Q: The target is a bacterial PHP domain-containing protein: MLIDLHVHTAVSSPCSQIDPIQLIKVASTTALDAICVTEHEETEGAEVAWRLGTESGFPVLRGIEIYTDLGDVLLFGPARSSYPTRTPFCELLAEVRESGGVLILCHPCRGAHDLFDTMKPETADFLLSNIDAVETRNGGTTPVANGTAEAMAARYGLPGVGGSDAHFLMQLGRCLTIFERDINGEDDLVREIKAGRCRAVSASEIEQNVMPEFRRL

The starting minibinder is: MLLSFEELLEEAKDVVFEFFEENPENPDAEELLEALEDFAEENSETVEEYIENFGVFSSPKVFLMFLASEIQSEDDEIYEAIEEMLDILENY

Predicted complex (target, then binder):
Amino acid sequence: MLIDLHVHTAVSSPCSQIDPIQLIKVASTTALDAICVTEHEETEGAEVAWRLGTESGFPVLRGIEIYTDLGDVLLFGPARSSYPTRTPFCELLAEVRESGGVLILCHPCRGAHDLFDTMKPETADFLLSNIDAVETRNGGTTPVANGTAEAMAARYGLPGVGGSDAHFLMQLGRCLTIFERDINGEDDLVREIKAGRCRAVSASEIEQNVMPEFRRL
Amino acid sequence: MLLSFEELLEEAKDVVFEFFEENPENPDAEELLEALEDFAEENSETVEEYIENFGVFSSPKVFLMFLASEIQSEDDEIYEAIEEMLDILENY
């Protein structure tokens, strides 16, 4: 299954220009089998997109992107509908370990300086020893920085995932995750990522048309 | 109302210029404007197709947010200018 794990709508992501109705319509024209809606600190946008996907027959999975003191993380299987900005990672980790969710470190090497440039080695080791996966293909991140994240994930034996980080409809499907087994909900997604049965790719690395074609809409 | 790509680009440059108006010779502003113009020229067919199909660029500020989100750079000055501009545009 071809799944974009990292999509923002305007419902809970002020920086996103994506209308969730248009998101479902556009996603249905691509070779994507599902999308994950993972907005900033709140699950409302994911719930809206999930309902629209259910009504139209296009699978939407619900997650959240949380800004922590140790970086941005994707969470599937959140215990809460909202989290404070700069949520302490250790508190989030304890909650997630109890609830059985999956934590993914987002785009850790994006920008002029990566997340680890100012982080103490012991803190970095703690983070990477307690995260379940790394975003090694992010659609808003350069190929070089994605490659650095992939090398880091491999060093720690962590699986890689892919997501577009789309804030505009044309960005949908730029990066995605391949799953060999069927994903029929968030529980399946959590299970397959924790087992490392996933592969991160960019749209240019596969033959399927996972990005929107503008003329057909 | 939808604007042409050239109309949107010119209005987006005006927004960037107004943002740096207190520092019209700011090196970051000149580098950002040049990067936006180069990106827009290299990708004009894609942007025009997007406008025709989705109508998402209903204002110069939305168009500028899109261009800024599409410029990927490891140059510290350009990256900082993009981040600063995106932060400002998100709060208006």
């Amino acid at each position: 299954m071809l799944i974009d794990l990292h999509v923002h709508t305007a419902v809970s992501s002020p920086c996103s220009q994506i209308d969730p109705i248009q998101l479902i319509k556009v996603a249905s024209t691509t070779a994507l089998d599902a999308i994950c809606v993972t907005e900033h600190e709140e699950t409302e946008g994911a719930e809206v997109a999930w309902r629209l996907g259910t009504e139209s027959g296009f699978p939407v999975l619900r997650g959240i992107e949380i800004y922590t003191d140790l970086g941005d993380v994707l969470l599937f299987g959140p215990a809460r509908s909202s989290y404070p900005t700069r949520t302490p990672f250790c508190e989030l980790l304890a909650e997630v370990r109890e609830s059985g969710g999956v934590l993914i470190l987002c785009h850790p090497c994006r920008g002029a300086h990566d997340l680890f440039d100012t982080m103490k080695p012991e803190t970095a080791d703690f983070l990477l020893s307690n995260i379940d996966a790394v975003e090694t293909r992010n659609g808003g991140t350069t190929p070089v920085a994605n490659g650095t994240a992939e090398a880091m994930a491999a060093r720690y034996g962590l699986p890689g995932v892919g997501g577009s980080d789309a804030h505009f409809l044309m960005q949908l499907g730029r990066c995605l995750t391949i799953f060999e087994r069927d994903i029929n909900g968030e529980d399946d997604l959590v299970r397959e990522i924790k087992a490392g049965r996933c592969r991160a790719v960019s749209a240019s690395e596969i033959e399927q048309n996972v990005m929107p074609e503008f003329r057909r809409l | 109302m939808l604007l042409s790509f050239e109309e949107l680009l010119e209005e987006a440059k005006d927004v960037v210029f107004e943002f740096f108006e207190e520092n019209p010779e700011n090196p970051d502003a000149e580098e950002l404007l040049e990067a936006l113009e180069d990106f827009a020229e290299e990708n004009s067919e894609t942007v025009e197709e997007y406008i025709e199909n989705f109508g998402v660029f209903s204002s110069p500020k939305v168009f500028l947010m899109f261009l800024a989100s599409e410029i990927q750079s490891e140059d510290d000055e350009i990256y900082e200018a993009i981040e600063e501009m995106l932060d400002i545009l998100e709060n208006y």

A: All structures and binding effects here are computed, not measured, and may be mistaken.

Q: What does T46S do in the binder's second helix?

A: The calculation has no real preference, so the starting design remains the current lead. Thr46 only grazes the target's Met170 and Phe214, and serine just brushes Arg215 and Leu217, suggesting that the lost methyl group contributes little.

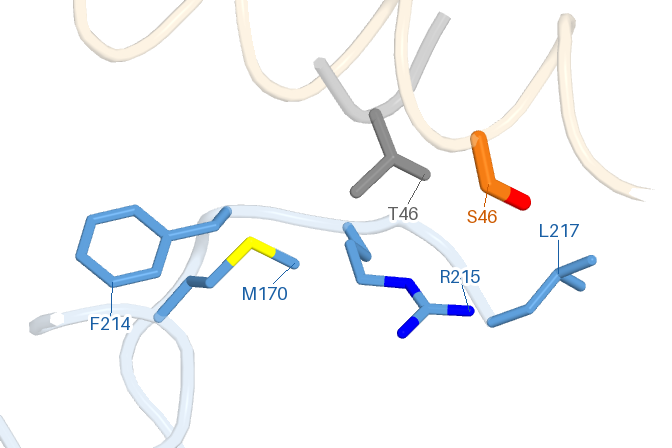
T46S, with the old side chain gray, the new one orange, and target Met170, Phe214, Arg215 and Leu217 blue. Each close-up shows one of several predicted models, with close polar atoms joined by dashes; some don't hold up in repeat predictions, and the text doesn't count them.

Q: And E70P, in the third helix?

A: It is disfavored. Glu70 forms a hydrogen bond with target Gln171 and a salt bridge with Arg174. Proline can make neither and tends to disrupt helices, which may explain why this mutant has no reliable predicted placement.

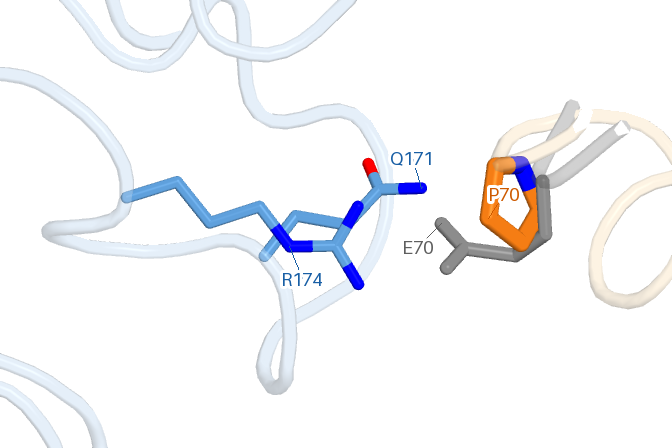
E70P beside target Gln171 and Arg174.

Q: How about F66K, a turn earlier?

A: The calculation disfavors it. Phe66 rests against the target's Phe168 and Met170, whereas the lysine mutant cannot be positioned with confidence. A charged tip probably suits this greasy patch poorly.

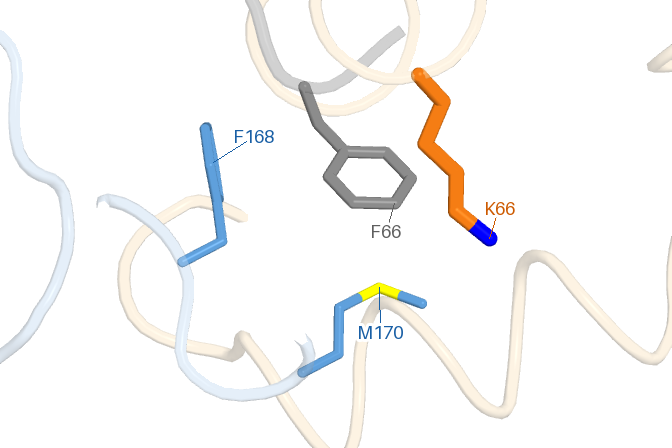
F66K with target Phe168 and Met170.

Q: What happens with F54Y, E70Y and E74S together?

A: This mutant is disfavored, and its binding mode is uncertain. In the current lead, second-helix Phe54 lies against target Leu169, Phe214 and Leu217, Glu70 engages Gln171 and Arg174, and third-helix Glu74 hydrogen-bonds to Thr142. Adding a hydroxyl among nonpolar groups or removing either carboxylate could be responsible.

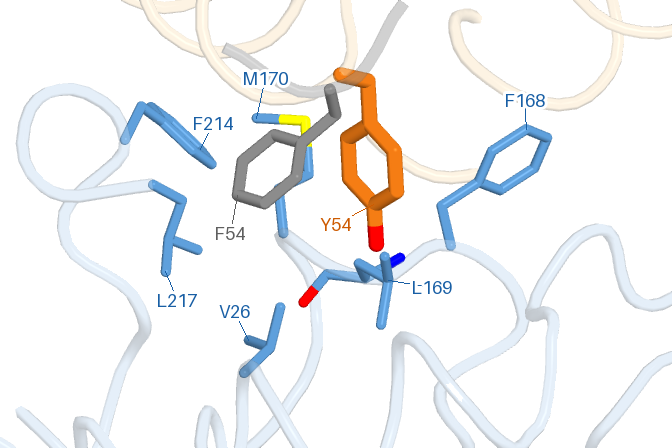
F54Y among target Val26, Leu169, Phe214 and Leu217.

Q: What about pairing F66L with E70F?

A: The pair is disfavored too, with no dependable complex to inspect. Leucine offers target Phe168 and Met170 less surface than Phe66 does, and phenylalanine cannot replace Glu70's polar bonds. Either loss might matter.

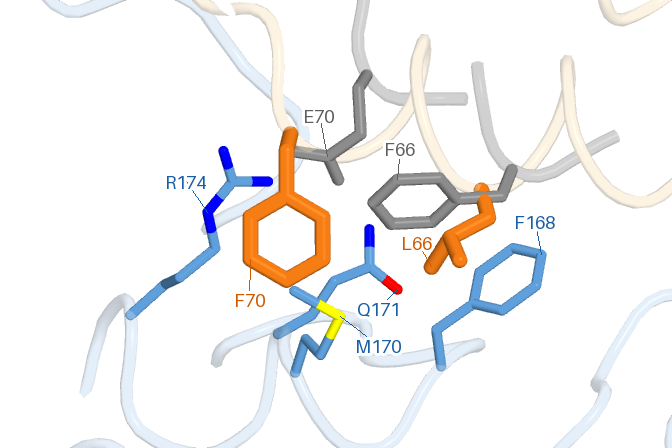
F66L and E70F near target Phe168, Met170, Gln171 and Arg174.

Q: How do E49N and E74D fare?

A: They come out about even, and neither is kept. In the second helix, Asn49 preserves Glu49's packing against target Phe214 and adds a hydrogen bond to its backbone. The shorter Asp74 loses Glu74's hydrogen bond to target Thr142. The effects may cancel, or both may be small.

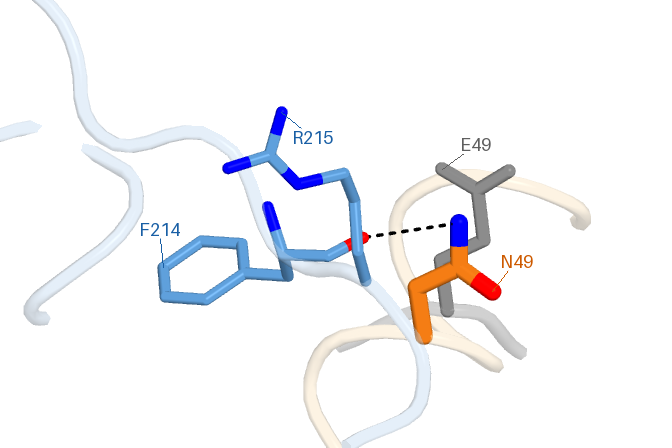
E49N beside target Phe214 and Arg215.

Q: What of N53Q, E70N, Y79L and E90L?

A: The calculation disfavors the set and leaves its placement unresolved. In the current lead, second-helix Asn53 hydrogen-bonds to the backbone of target Phe214. In the fourth helix, Tyr79 meets target Gly111 and Glu90 skims Cys15. Neutral Asn70 cannot keep the salt bridge, but that is only one possible cause.

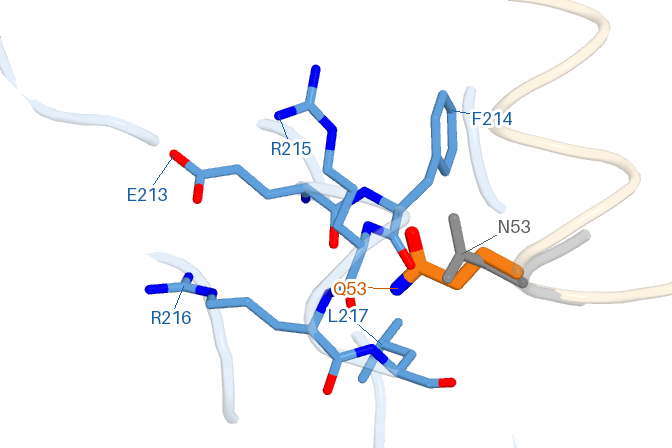
N53Q alongside the target stretch from Glu213 to Leu217.

Q: And V62L with E70I, both in the third helix?

A: That combination is disfavored, with no trustworthy bound structure. Val62 normally touches target Gln17, and isoleucine cannot reproduce Glu70's bonds to target Gln171 and Arg174. Every mutant lacking Glu70 has fared worse, suggesting that the carboxylate matters, though only the proline edit stands alone.

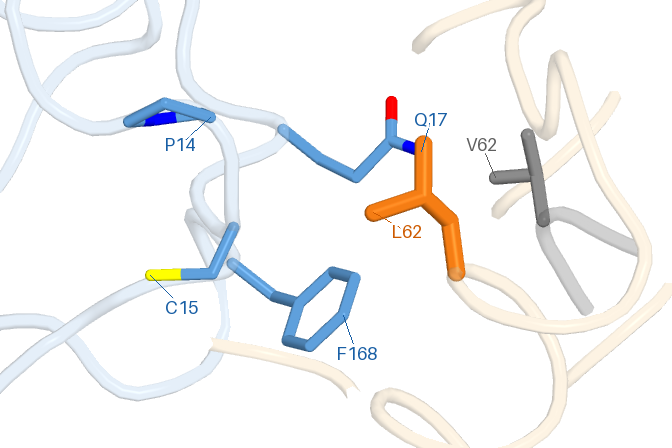
V62L near target Pro14, Cys15, Gln17 and Phe168.

Q: What does S73A do, late in the third helix?

A: It is favored by the calculation and becomes the current lead. Ser73 has no consistent partner, while alanine lightly touches target Gly140, Thr141 and Thr142. Binder Tyr79 meanwhile loses its packing against target Gly111. These contacts explain little, but alanine's stronger helix preference and lower desolvation cost may help.

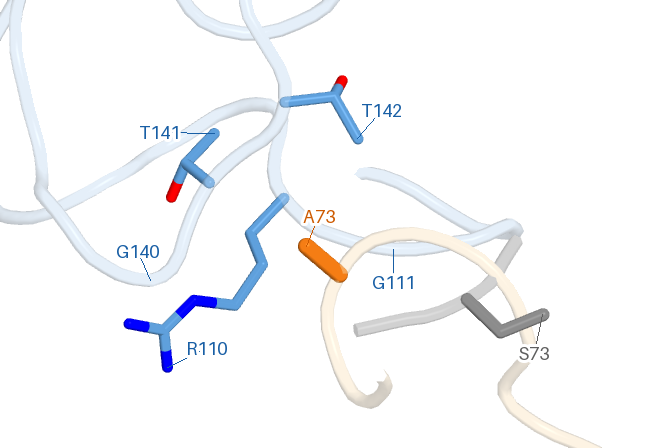
S73A with target Gly111, Gly140, Thr141 and Thr142.

Q: What comes of adding V47I, V56E and Q72I?

A: The calculation favors them, and all three carry forward. In the second helix, Ile47 loses valine's contact with target Met170. Loop position 56 has no steady partner before or after. In the third helix, Ile72 trades glutamine's faint contact with target Arg110 for faint ones with Gly140 and Thr142. The contacts do not account for the gain.

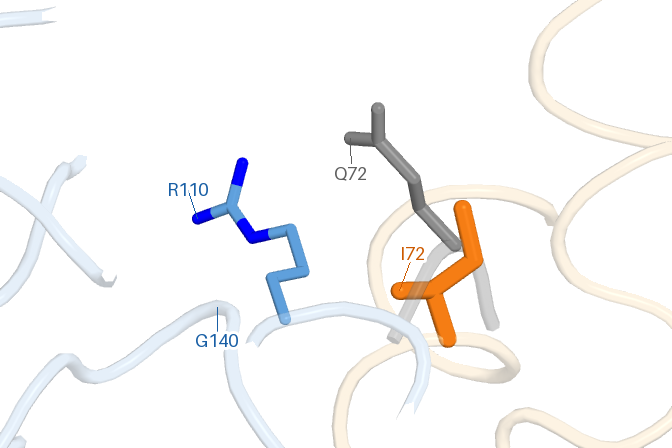
Q72I near target Arg110 and Gly140.

Q: How about S69M and I82A?

A: This pair is favored, giving a new current lead. In the third helix, Ser69's hydrogen bond to target Gln171 gives way to methionine packing against His167 and Phe168. A long, flexible side chain plausibly fits those rings well. Position 82, in the fourth helix, has no lasting target contact either way, but could act through the fold. The binder also shifts, moving its Phe54 from target Val26 and Leu169 to Met170, so the credit cannot be assigned.

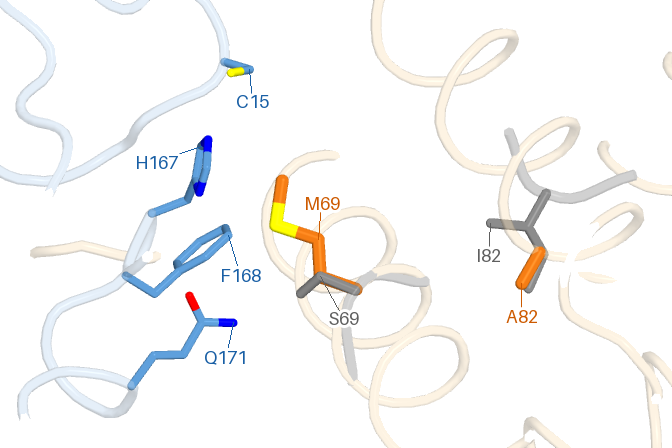
S69M and I82A with target Cys15, His167, Phe168 and Gln171.

Q: What is the effect of E56W with A73N?

A: They are strongly disfavored. In the current lead, Glu56 now lies against target Phe168 and Leu169 and hydrogen-bonds to the Leu169 backbone. Tryptophan instead spreads across Leu169, Met170, Pro212, Phe214 and Leu217 and bonds to the Arg215 backbone. Asn73 still meets target Gly140, but exchanges Ala73's backbone hydrogen bond with Thr142 for a bond to the Gly139 backbone. The larger residues may pull the interface out of register, despite tryptophan's broad contact.

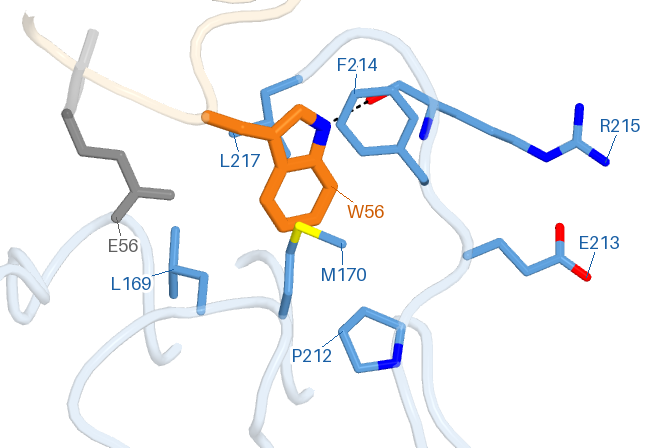
E56W among target Leu169, Met170, Pro212, Phe214 and Arg215.

Q: And E49D with I78L?

A: The calculation favors this mutant, which takes over as the current lead. Glu49 had come to rest on target Leu217, whereas the shorter aspartate meets Phe214 and forms a salt bridge with Arg215. Binder Tyr50 also gains packing against target Leu169 and Met170. Better charge pairing may help, although fourth-helix position 78, without a steady target contact in either form, could contribute indirectly.

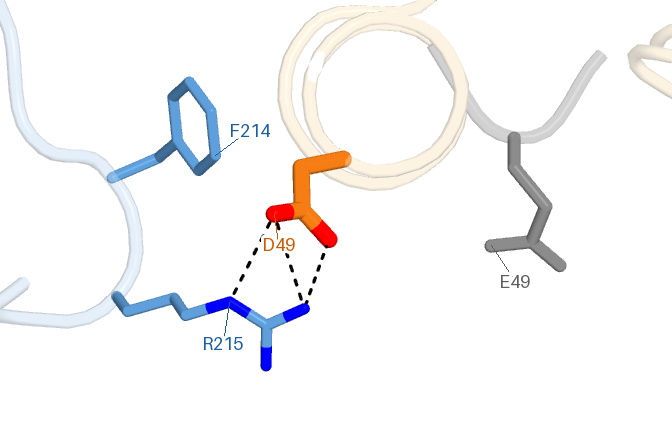
E49D beside target Phe214 and Arg215.

Q: What about E56V, V62F, A73I and D75N?

A: Together they are disfavored. Val56 gives up glutamate's packing and its bond to the target's Leu169 backbone, merely brushing Gln17. Phe62 adds target Cys15 to valine's partners, Gln17 and Phe168. Ile73 reaches target Thr141 and Arg174 but loses the backbone bond to Thr142, and loop residue 75 loses its light touch on Thr142. The added packing may not repay the lost hydrogen bonds.

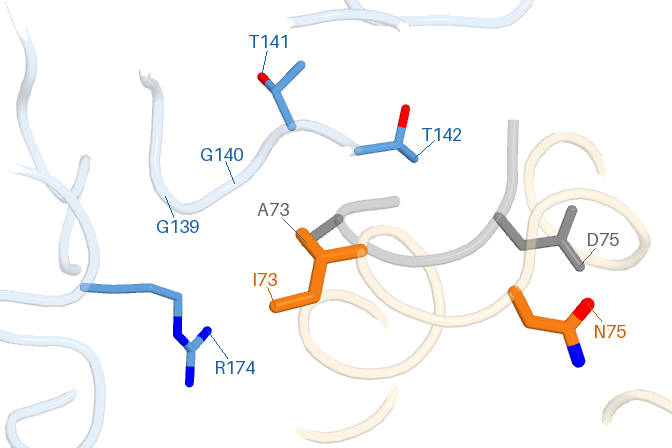
A73I and D75N near target Gly140, Thr141, Thr142 and Arg174.

Q: How do S4T, F54V, V62S and E74L turn out?

A: They are favored by the calculation and join the current lead. Val54 keeps phenylalanine's contacts with target Leu169 and Phe214, drops Val26, and hydrogen-bonds through its backbone to Gln22. Ser62 loosens valine's hold on target Gln17 and Phe168. Position 74 only skims target Thr142 before and after, and loop position 4 has no steady partner. Elsewhere, binder Glu56 gains a bond to the backbone of target Met170, Phe57 settles against that methionine, and Tyr50 reaches target Pro212. Smaller side chains may let the loop seat more closely, though no single edit is isolated.

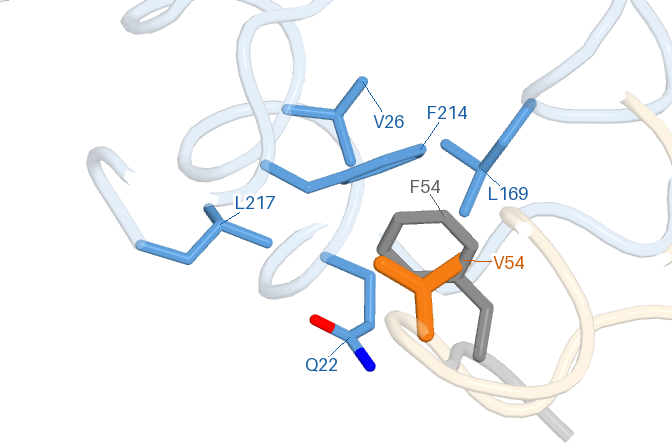
F54V with target Gln22, Val26, Leu169 and Phe214.

Q: What happens with D49E, S62A, M69F and L74Q?

A: The calculation strongly disfavors them and finds no convincing bound arrangement. In the current lead, Asp49 contacts target Phe214 and Met69 lies against His167 and Phe168, while the binder's Ser62 and Leu74 make only glancing contact. A rigid ring may not fit where methionine does, and D49E reverses part of an earlier favored pair, but the cause remains uncertain.

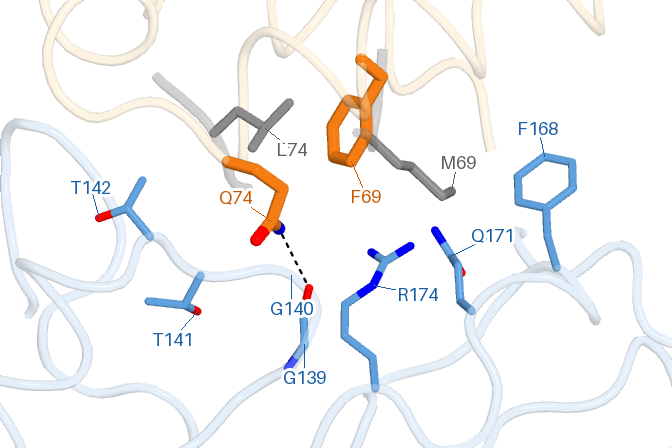
M69F and L74Q near target Thr142, Phe168, Gln171 and Arg174.

Q: Which design is best overall?

A: It is the one carrying S4T, V47I, E49D, F54V, V56E, V62S, S69M, Q72I, S73A, E74L, I78L and I82A. The calculation favors it over the start by a wide margin and predicts its interface with confidence.

Its sequence is: MLLTFEELLEEAKDVVFEFFEENPENPDAEELLEALEDFAEENSETIEDYIENVGEFSSPKSFLMFLAMEIIALDDELYEAAEEMLDILENY

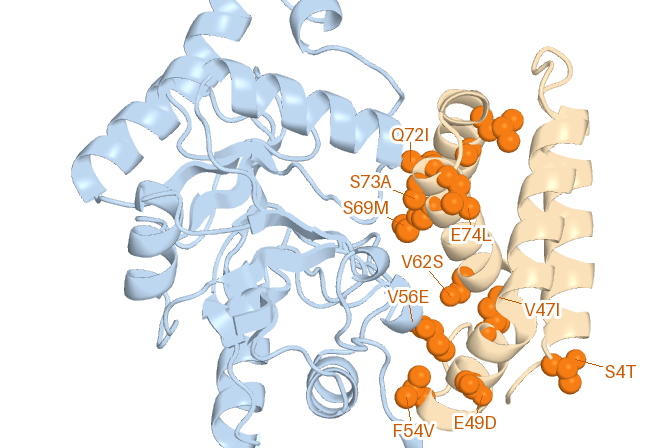
The whole final complex, with the target pale blue, the binder pale orange and side chains that differ from the start as orange spheres.

Q: What does this target want from a binder?

A: The predictions favor nonpolar cover for the target's Phe168, Leu169, Met170 and Phe214. The binder's Phe57, Met65, Phe66 and flexible Met69 gather around Phe168. Its aromatic Tyr50 and compact Val54 meet Leu169 and Phe214, with Asp49 and Asn53 also against Phe214, and Thr46 and Ile47 against Met170.

They also favor well-placed carboxylates: binder Glu56 at the backbone of target Leu169 and Met170, and binder Glu70 at Gln171 and Arg174. Binder Asp76 hydrogen-bonds to target Thr142 as well, though no edit probes it. Beside target Gly140, a small alanine is preferred at position 73, the only gain traced to a single edit.

The predictions argue against lysine at 66 and against replacing Glu70. Larger residues at 73, tryptophan or valine in place of Glu56, and phenylalanine at 69 also look risky, although each is disfavored only in combination with other edits.